Client: My target is a HIRAN domain-containing protein from Erythrobacteraceae, and I have a 68-residue minibinder for it.

Target: MLSALFRPLLGARNRAVRDAFAGNCKAIFLHGQGEFAVTVAGVARHQAAIRESVPASVDAGQPFACLAELVLDQGNGCSVAIGARVIGYCPAYLATRYREWLHEWRLEGAQVRCRAIIHTTANRSGEETLFAVKLDIEQPFKLTTIKPGA

Starting binder: MIIEIDPDMPFSEAIFLFLEELRKNPDYTYKLTGPLKGSDEDTLLLELEQKRGDESRSFTVRFRKKKR

Predicted starting complex, target first:
Amino acid sequence: MLSALFRPLLGARNRAVRDAFAGNCKAIFLHGQGEFAVTVAGVARHQAAIRESVPASVDAGQPFACLAELVLDQGNGCSVAIGARVIGYCPAYLATRYREWLHEWRLEGAQVRCRAIIHTTANRSGEETLFAVKLDIEQPFKLTTIKPGA
Amino acid sequence: MIIEIDPDMPFSEAIFLFLEELRKNPDYTYKLTGPLKGSDEDTLLLELEQKRGDESRSFTVRFRKKKR
């Protein structure tokens, strides 16, 4: 079973595979235990982008499961994107750990994704719906073959 | 287990291809953790967990770049 992997990684086919990797949004996924314990910061300033990421068919007040991408900022931060739109940021402690992890794993430049959930927070007296976003990332970080179902 | 890689291939690409190949086995799920001690510039040591129901096995996977 695992022995079949040696040939694709050793041969001249490596360039063709690199081209497919670079030209396709094939992401590497962080494992999560379904706890959604990581709160995305800065969502208040990105409410319009978050609303654009929620399908109109999703009932008000219902959580919406989706995929988020972690994108390192030029500084010490890490942006969270959904649907190619920045919708917030990782907490500072997570951004630091993530940057260190990427370096240790030689994953700088990789598309790294995780499960996310968008839910509404109560807004008093019928005003705007406010969105909150949570991520499902187990620590220490692990990669998984399980593709998120939604 | 040892996976030798062309010197020009990034480890990220090798890991991606490895995970894609593992995904072809629908009876199992896999997790990669690490890096383990012994990793260096040309070698990445990881632990692979293979799981099916209640059964779980762990393997060391070594990604090693070939010398030019």

How does the binder sit?

Consultant: All the structures and binding effects here come from computation, not measurement. The binder's second strand pairs with the target's C-terminal stretch, with backbone hydrogen bonds from binder Tyr30 to target Thr145 and from binder Leu32 to target Leu143. The binder's Leu32, Pro35, Leu44 and Leu46 gather around target Trp105. Along the binder's helix, Phe16 lies against target Lys26 and Ile28, while Leu17 and Glu21 meet the target's N-terminal helix.

Client: Does R23K+Y30F improve binding to the target?

Consultant: Yes, predicted binding improves, and this becomes the parent sequence, the design that further mutations build on. In the binder's helix, Arg23 hydrogen-bonds to the backbone of target Thr145 but sits near the like charge of target Lys147. Lysine still touches Thr145, without that bond or the close charge. On the second strand, binder Phe30 keeps the tyrosine's contacts and adds a backbone hydrogen bond to target Thr144. Less repulsion or better strand pairing could explain the gain, but neither mutation can be credited alone.

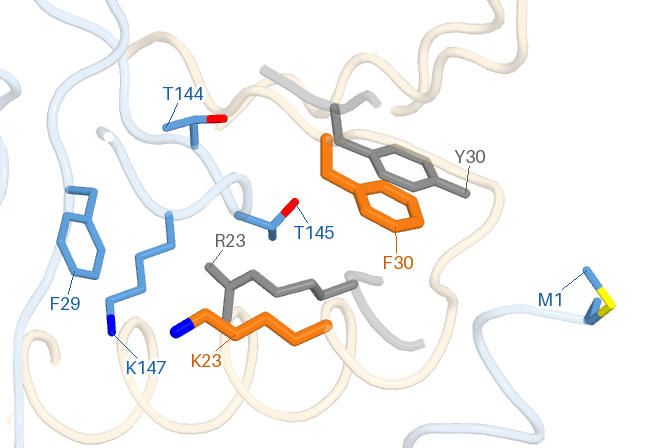
R23K+Y30F, with old side chains in gray, new ones in orange and target residues, including Thr144, Thr145 and Lys147, in blue. Throughout, dashed lines are the polar contacts of just the one model drawn; the description keeps to bonds found in a majority of the models.

Client: Is K23Y something I'd regret ordering, binding-wise?

Consultant: Probably; predicted binding gets much worse. Binder Lys23 rests against target Thr145, whereas the tyrosine variant has no reliable placement on the target. Since arginine and lysine both fit, I infer that this spot prefers a flexible, positive side chain to a rigid ring. The lysine stays.

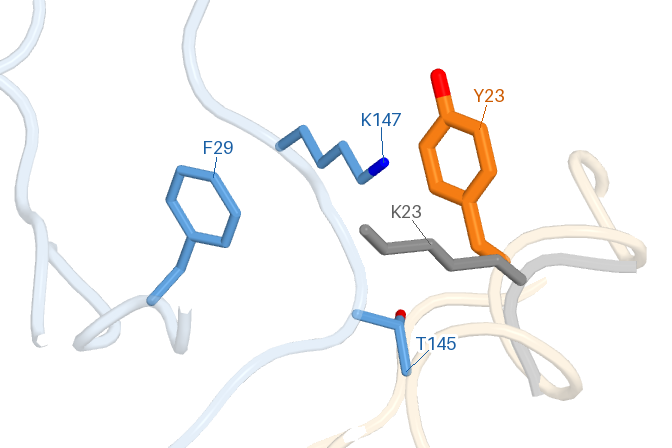
K23Y, with target Phe29, Thr145 and Lys147.

Client: Is I3F+L19M an upgrade?

Consultant: No, a predicted downgrade, so neither is kept. Binder Ile3, on the first strand, has no consistent target contact, and phenylalanine there reaches target Phe6. In the helix, binder Leu19 touches target Leu143, and methionine extends that to Thr144 and Thr145. Binder Ile15 also picks up target Leu107. These added contacts don't explain the decline, and either mutation could be responsible.

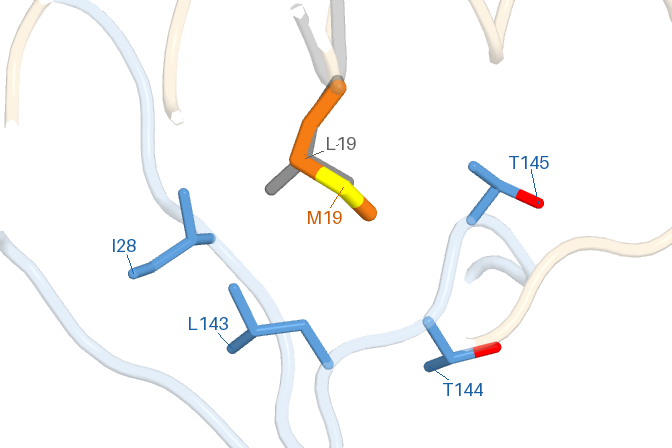
L19M, with target Ile28, Leu143, Thr144 and Thr145.

Client: If you tried L44Y in the binder, what outcome would you anticipate?

Consultant: A steep decline in predicted binding. In the parent sequence, Leu44 on the third strand leans on target Arg106. With tyrosine, the binding arrangement becomes uncertain. A larger, stiffer side chain may crowd this part of the target, so leucine remains.

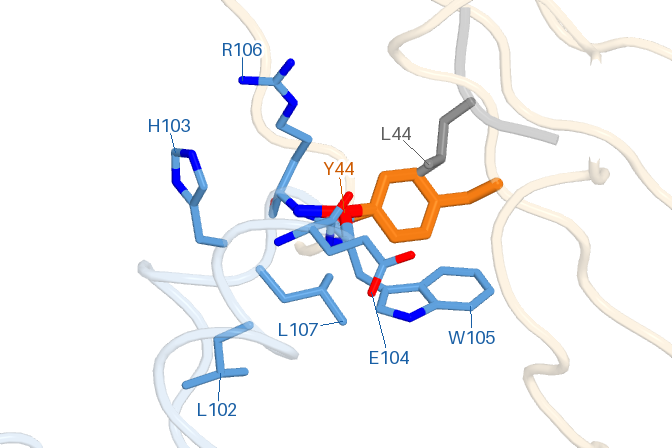
L44Y, with target residues Leu102 through Leu107.

Client: Is binding impaired by D40S?

Consultant: No, it's predicted to be preserved. Binder Asp40, in a loop, makes a backbone hydrogen bond to target Arg106, and serine does the same. That suggests the negative charge is dispensable, even beside an arginine. With nothing gained, the parent sequence keeps Asp40.

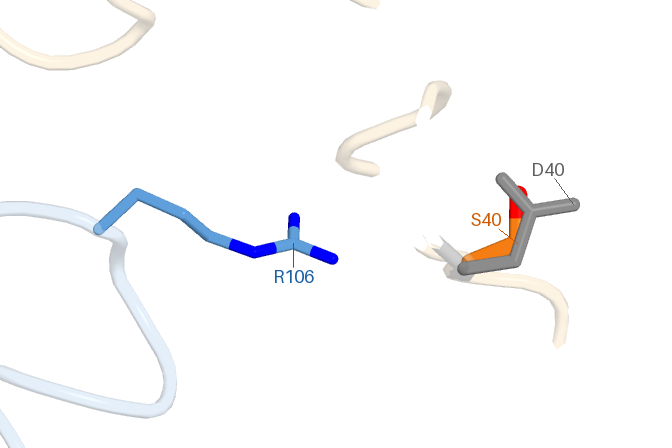
D40S, with target Arg106.

Client: Does I15A+F30Y strengthen how the binder holds onto the target?

Consultant: No, modelled binding gets far weaker, and the variant is dropped. Binder Ile15, in the helix, only grazes target Trp105, Leu107 and Leu143, while binder Phe30 pairs with target Thr144 and Thr145. After the mutations, no dependable complex emerges. The starting design docks with Tyr30, so I suspect alanine removes bulk that supports the interface, though the pair doesn't isolate that effect.

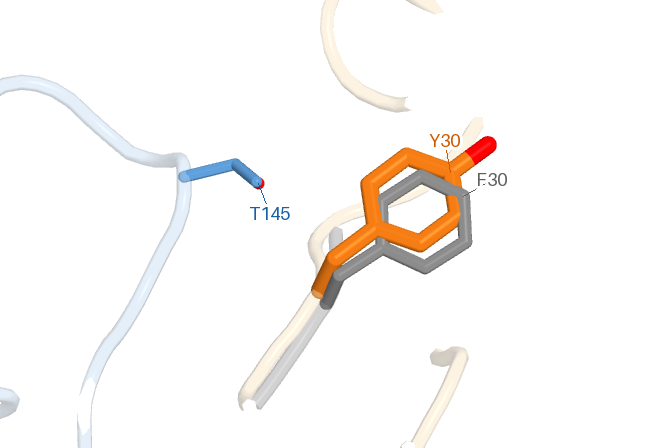
F30Y, with the variant laid onto the parent sequence's pose beside target Thr145.

Client: Does E13R+L46V improve binding?

Consultant: No, it's predicted to be roughly neutral. Binder Glu13, in the helix, touches target Phe21, while arginine finds no lasting partner. On the third strand, binder Val46 meets target Trp105 as leucine does. Binder Ile15 also gains packing against that tryptophan, and binder Leu32 against target Leu143. The losses and gains may cancel, or may all be minor. The parent sequence is unchanged.

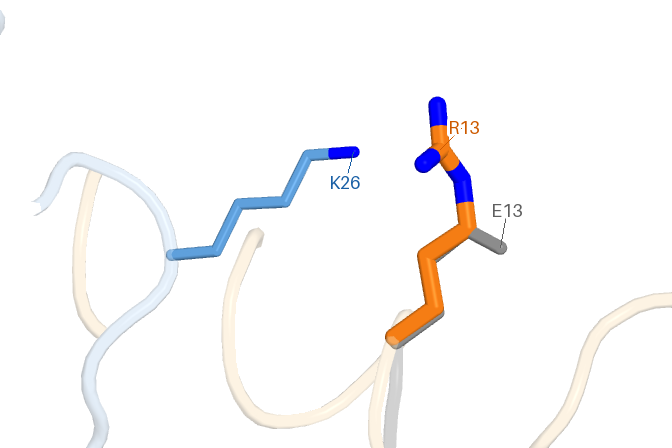
E13R, with the old binder laid onto the new pose near target Lys26.

Client: Would I regret ordering L44W?

Consultant: Probably; computed binding is much worse. Binder Leu44 sits against target Arg106, but the tryptophan variant can't be placed with any certainty. Tyrosine behaves the same way, which supports the inference that large aromatic rings don't fit here. Leucine stays.

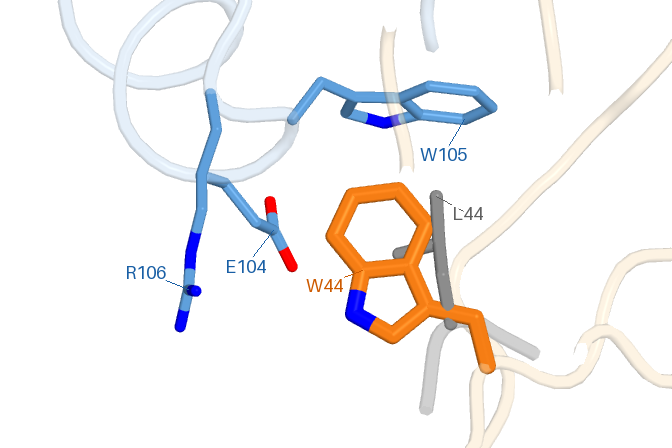
L44W, with target Glu104, Trp105 and Arg106.

Client: Is K31I an upgrade?

Consultant: Yes, a predicted upgrade, and it joins the parent sequence. Binder Lys31, on the pairing strand, contacts target His31. Isoleucine keeps that contact and also lies against target Lys142. Its branched side chain suits a strand, can pack along the hydrocarbon part of a lysine, and brings no positive charge to repel it. Any of these could contribute.

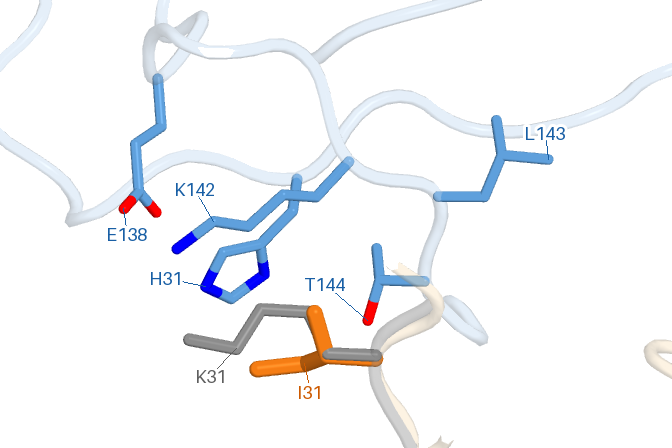
K31I, with target His31, Glu138, Lys142, Leu143 and Thr144.

Client: What would you anticipate for binding with T33S?

Consultant: A predicted improvement, so Ser33 is carried forward. At this end of the binder's second strand, threonine and serine both touch target Lys142, so the contacts don't explain the gain. Serine keeps the hydroxyl and drops a methyl group, which might let the strand settle more comfortably.

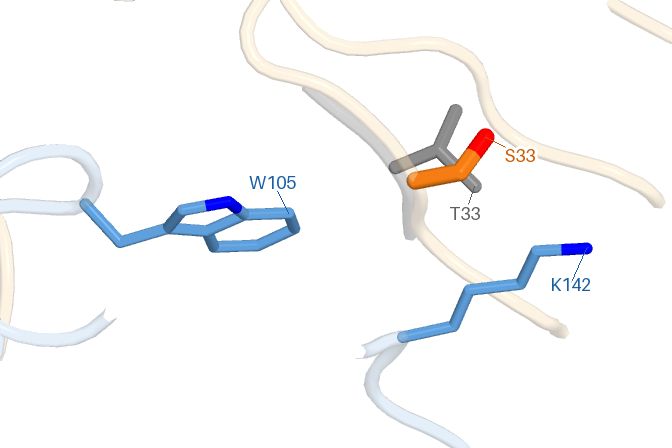
T33S, with target Trp105 and Lys142.

Client: Is binding impaired by I2T+Y28T?

Consultant: Yes, it's predicted to be severely impaired, and neither is kept. Binder Ile2, on the first strand, has no regular target contact, and binder Tyr28, in a loop, just brushes target Thr145. Yet with both threonines, the binder has no convincing position on the target. Direct contacts hardly account for that; perhaps one or both original residues support the binder's own fold.

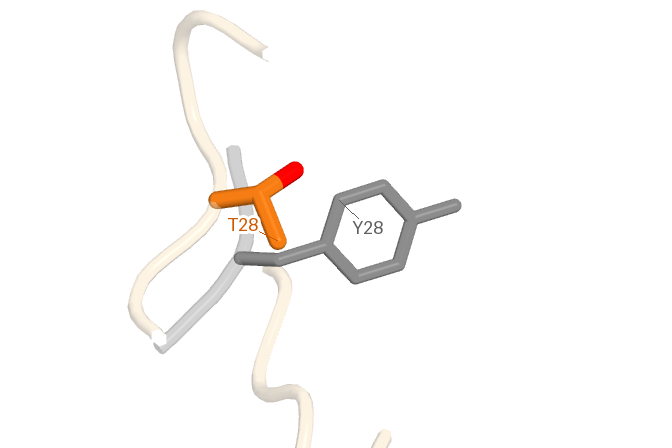
Y28T, with no target residue close enough to be drawn.

Client: Does S56I strengthen the binder's hold?

Consultant: No, expected binding stays roughly where it is. Binder position 56 is on the fourth strand, where neither serine nor isoleucine steadily engages the target. Binder Leu22 gains a contact with target Phe6, without evident benefit. The parent sequence keeps serine.

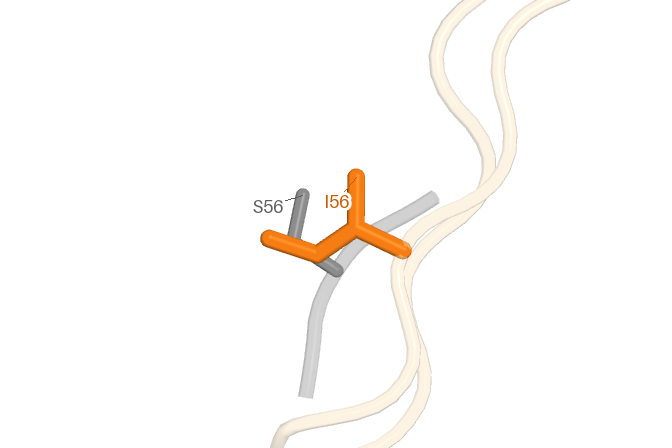
S56I, with no target residue near enough to appear.

Client: Does E41W+L46M improve binding to the target?

Consultant: No, it makes predicted binding far worse, so both are left out. Binder Glu41, in a loop, only skims target Arg106, and binder Leu46 rests on target Trp105. The variant gives no trustworthy arrangement from which to read new contacts. A bulky tryptophan could disturb the loop, or the longer methionine could upset the packing, and I can't separate the two.

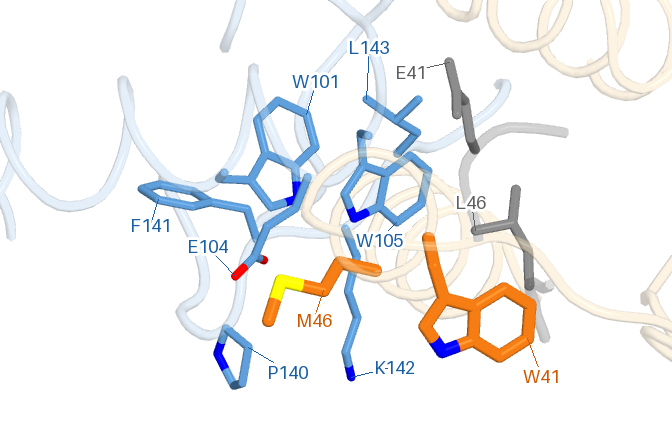
E41W+L46M, with the variant laid onto the parent sequence's pose near target residues including Trp101, Trp105 and Phe141.

Client: Is L32I something I'd regret ordering?

Consultant: Probably; modelled binding gets worse. Binder Leu32, on the pairing strand, touches target Trp105 and bonds backbone to backbone with target Leu143. Isoleucine does both, but binder Leu44 loses its contact with the tryptophan. A salt bridge appears between binder Glu13 and target Arg18 without rescuing the variant. Branching closer to the backbone may alter the fit, so leucine stays.

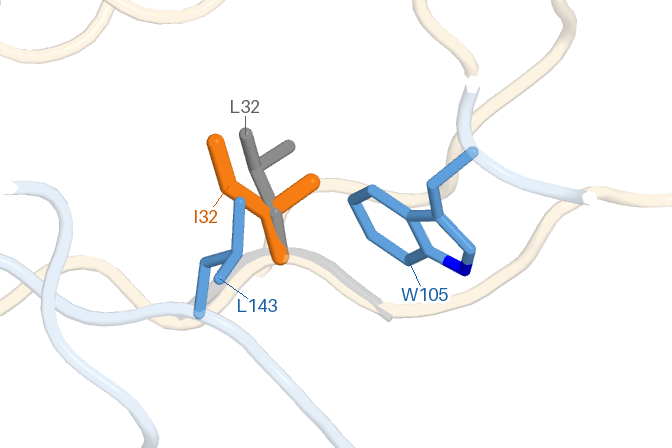
L32I, with target Trp105 and Leu143.

Client: Is L32V an upgrade?

Consultant: No, a predicted downgrade, so it isn't kept. Valine also retains the contact with target Trp105 and the backbone bond to target Leu143, and binder Leu44 gains a contact with target Arg106. Those contacts don't explain the loss. Both valine and isoleucine branch at the beta carbon, so I infer that leucine's shape matters beyond its being hydrophobic.

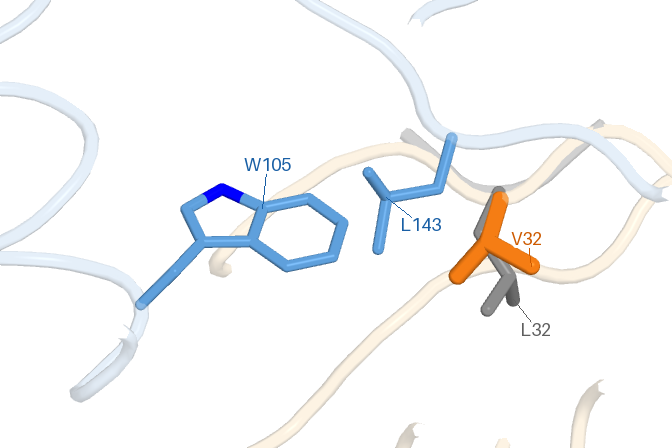
L32V, with target Trp105 and Leu143.

Client: If you tried S33E, what would you anticipate?

Consultant: A decline in computed binding, so serine remains. Like binder Ser33, glutamate touches target Lys142, and it adds a salt bridge to it. Elsewhere, binder Ile3, Glu21 and Leu22 gain contacts with target Leu10, Leu9 and Phe6, respectively, while binder Leu44 loses target Trp105. Since serine outperforms both threonine and glutamate, small size may matter more here than charge pairing.

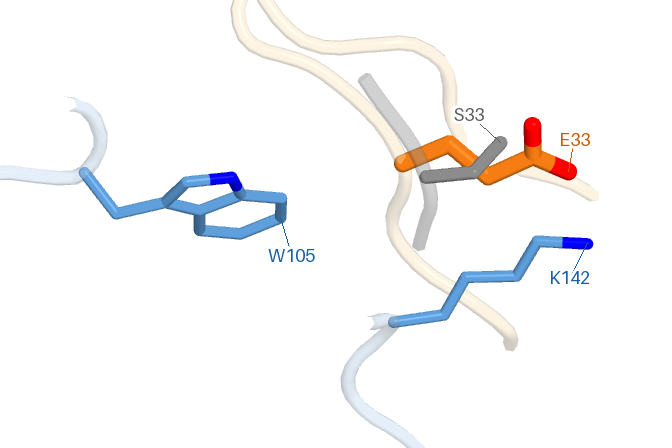
S33E, with target Trp105 and Lys142.

Client: Which design comes out best overall?

Consultant: The one carrying R23K+Y30F+K31I+T33S. It is predicted to bind far better than the starting design, and its interface is modelled with confidence.

Final binder: MIIEIDPDMPFSEAIFLFLEELKKNPDYTFILSGPLKGSDEDTLLLELEQKRGDESRSFTVRFRKKKR

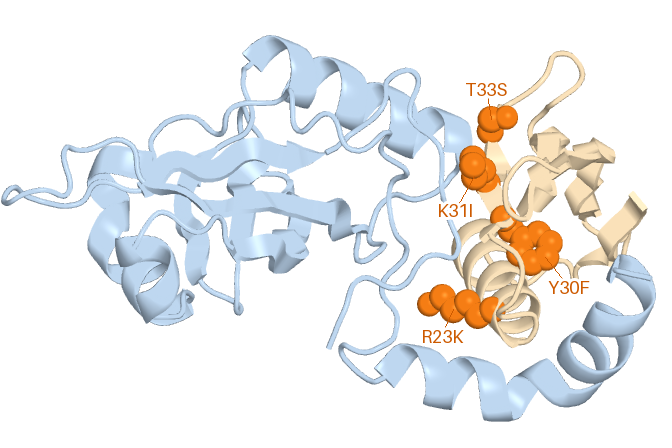
The final complex, with the target in pale blue, the binder in pale orange and the side chains of R23K+Y30F+K31I+T33S as orange spheres.

Client: So what does this target want from a binder?

Consultant: The predictions favor a strand at binder positions 30 to 33 that pairs with the backbone of target Leu143 to Thr145. It does best with a branched hydrophobic isoleucine at 31, leucine at 32 and a small serine at 33, while binder Phe30 and Lys23 are favored as a pair. Binder Leu32, Pro35, Leu44 and Leu46 supply aliphatic packing around target Trp105. The helix adds hydrophobic cover, with binder Phe16 and Leu19 on target Ile28, and binder Leu17 and Phe18 on target Leu9 and Phe6, respectively.

The predictions argue against large aromatics at binder position 44, tyrosine at 23, beta-branching at 32 and glutamate at 33. They also disfavor I3F+L19M, I15A+F30Y, I2T+Y28T and E41W+L46M as combinations. Extra contacts or a new salt bridge don't guarantee better predicted binding, so preserve the strand pairing and the fit around target Trp105 first.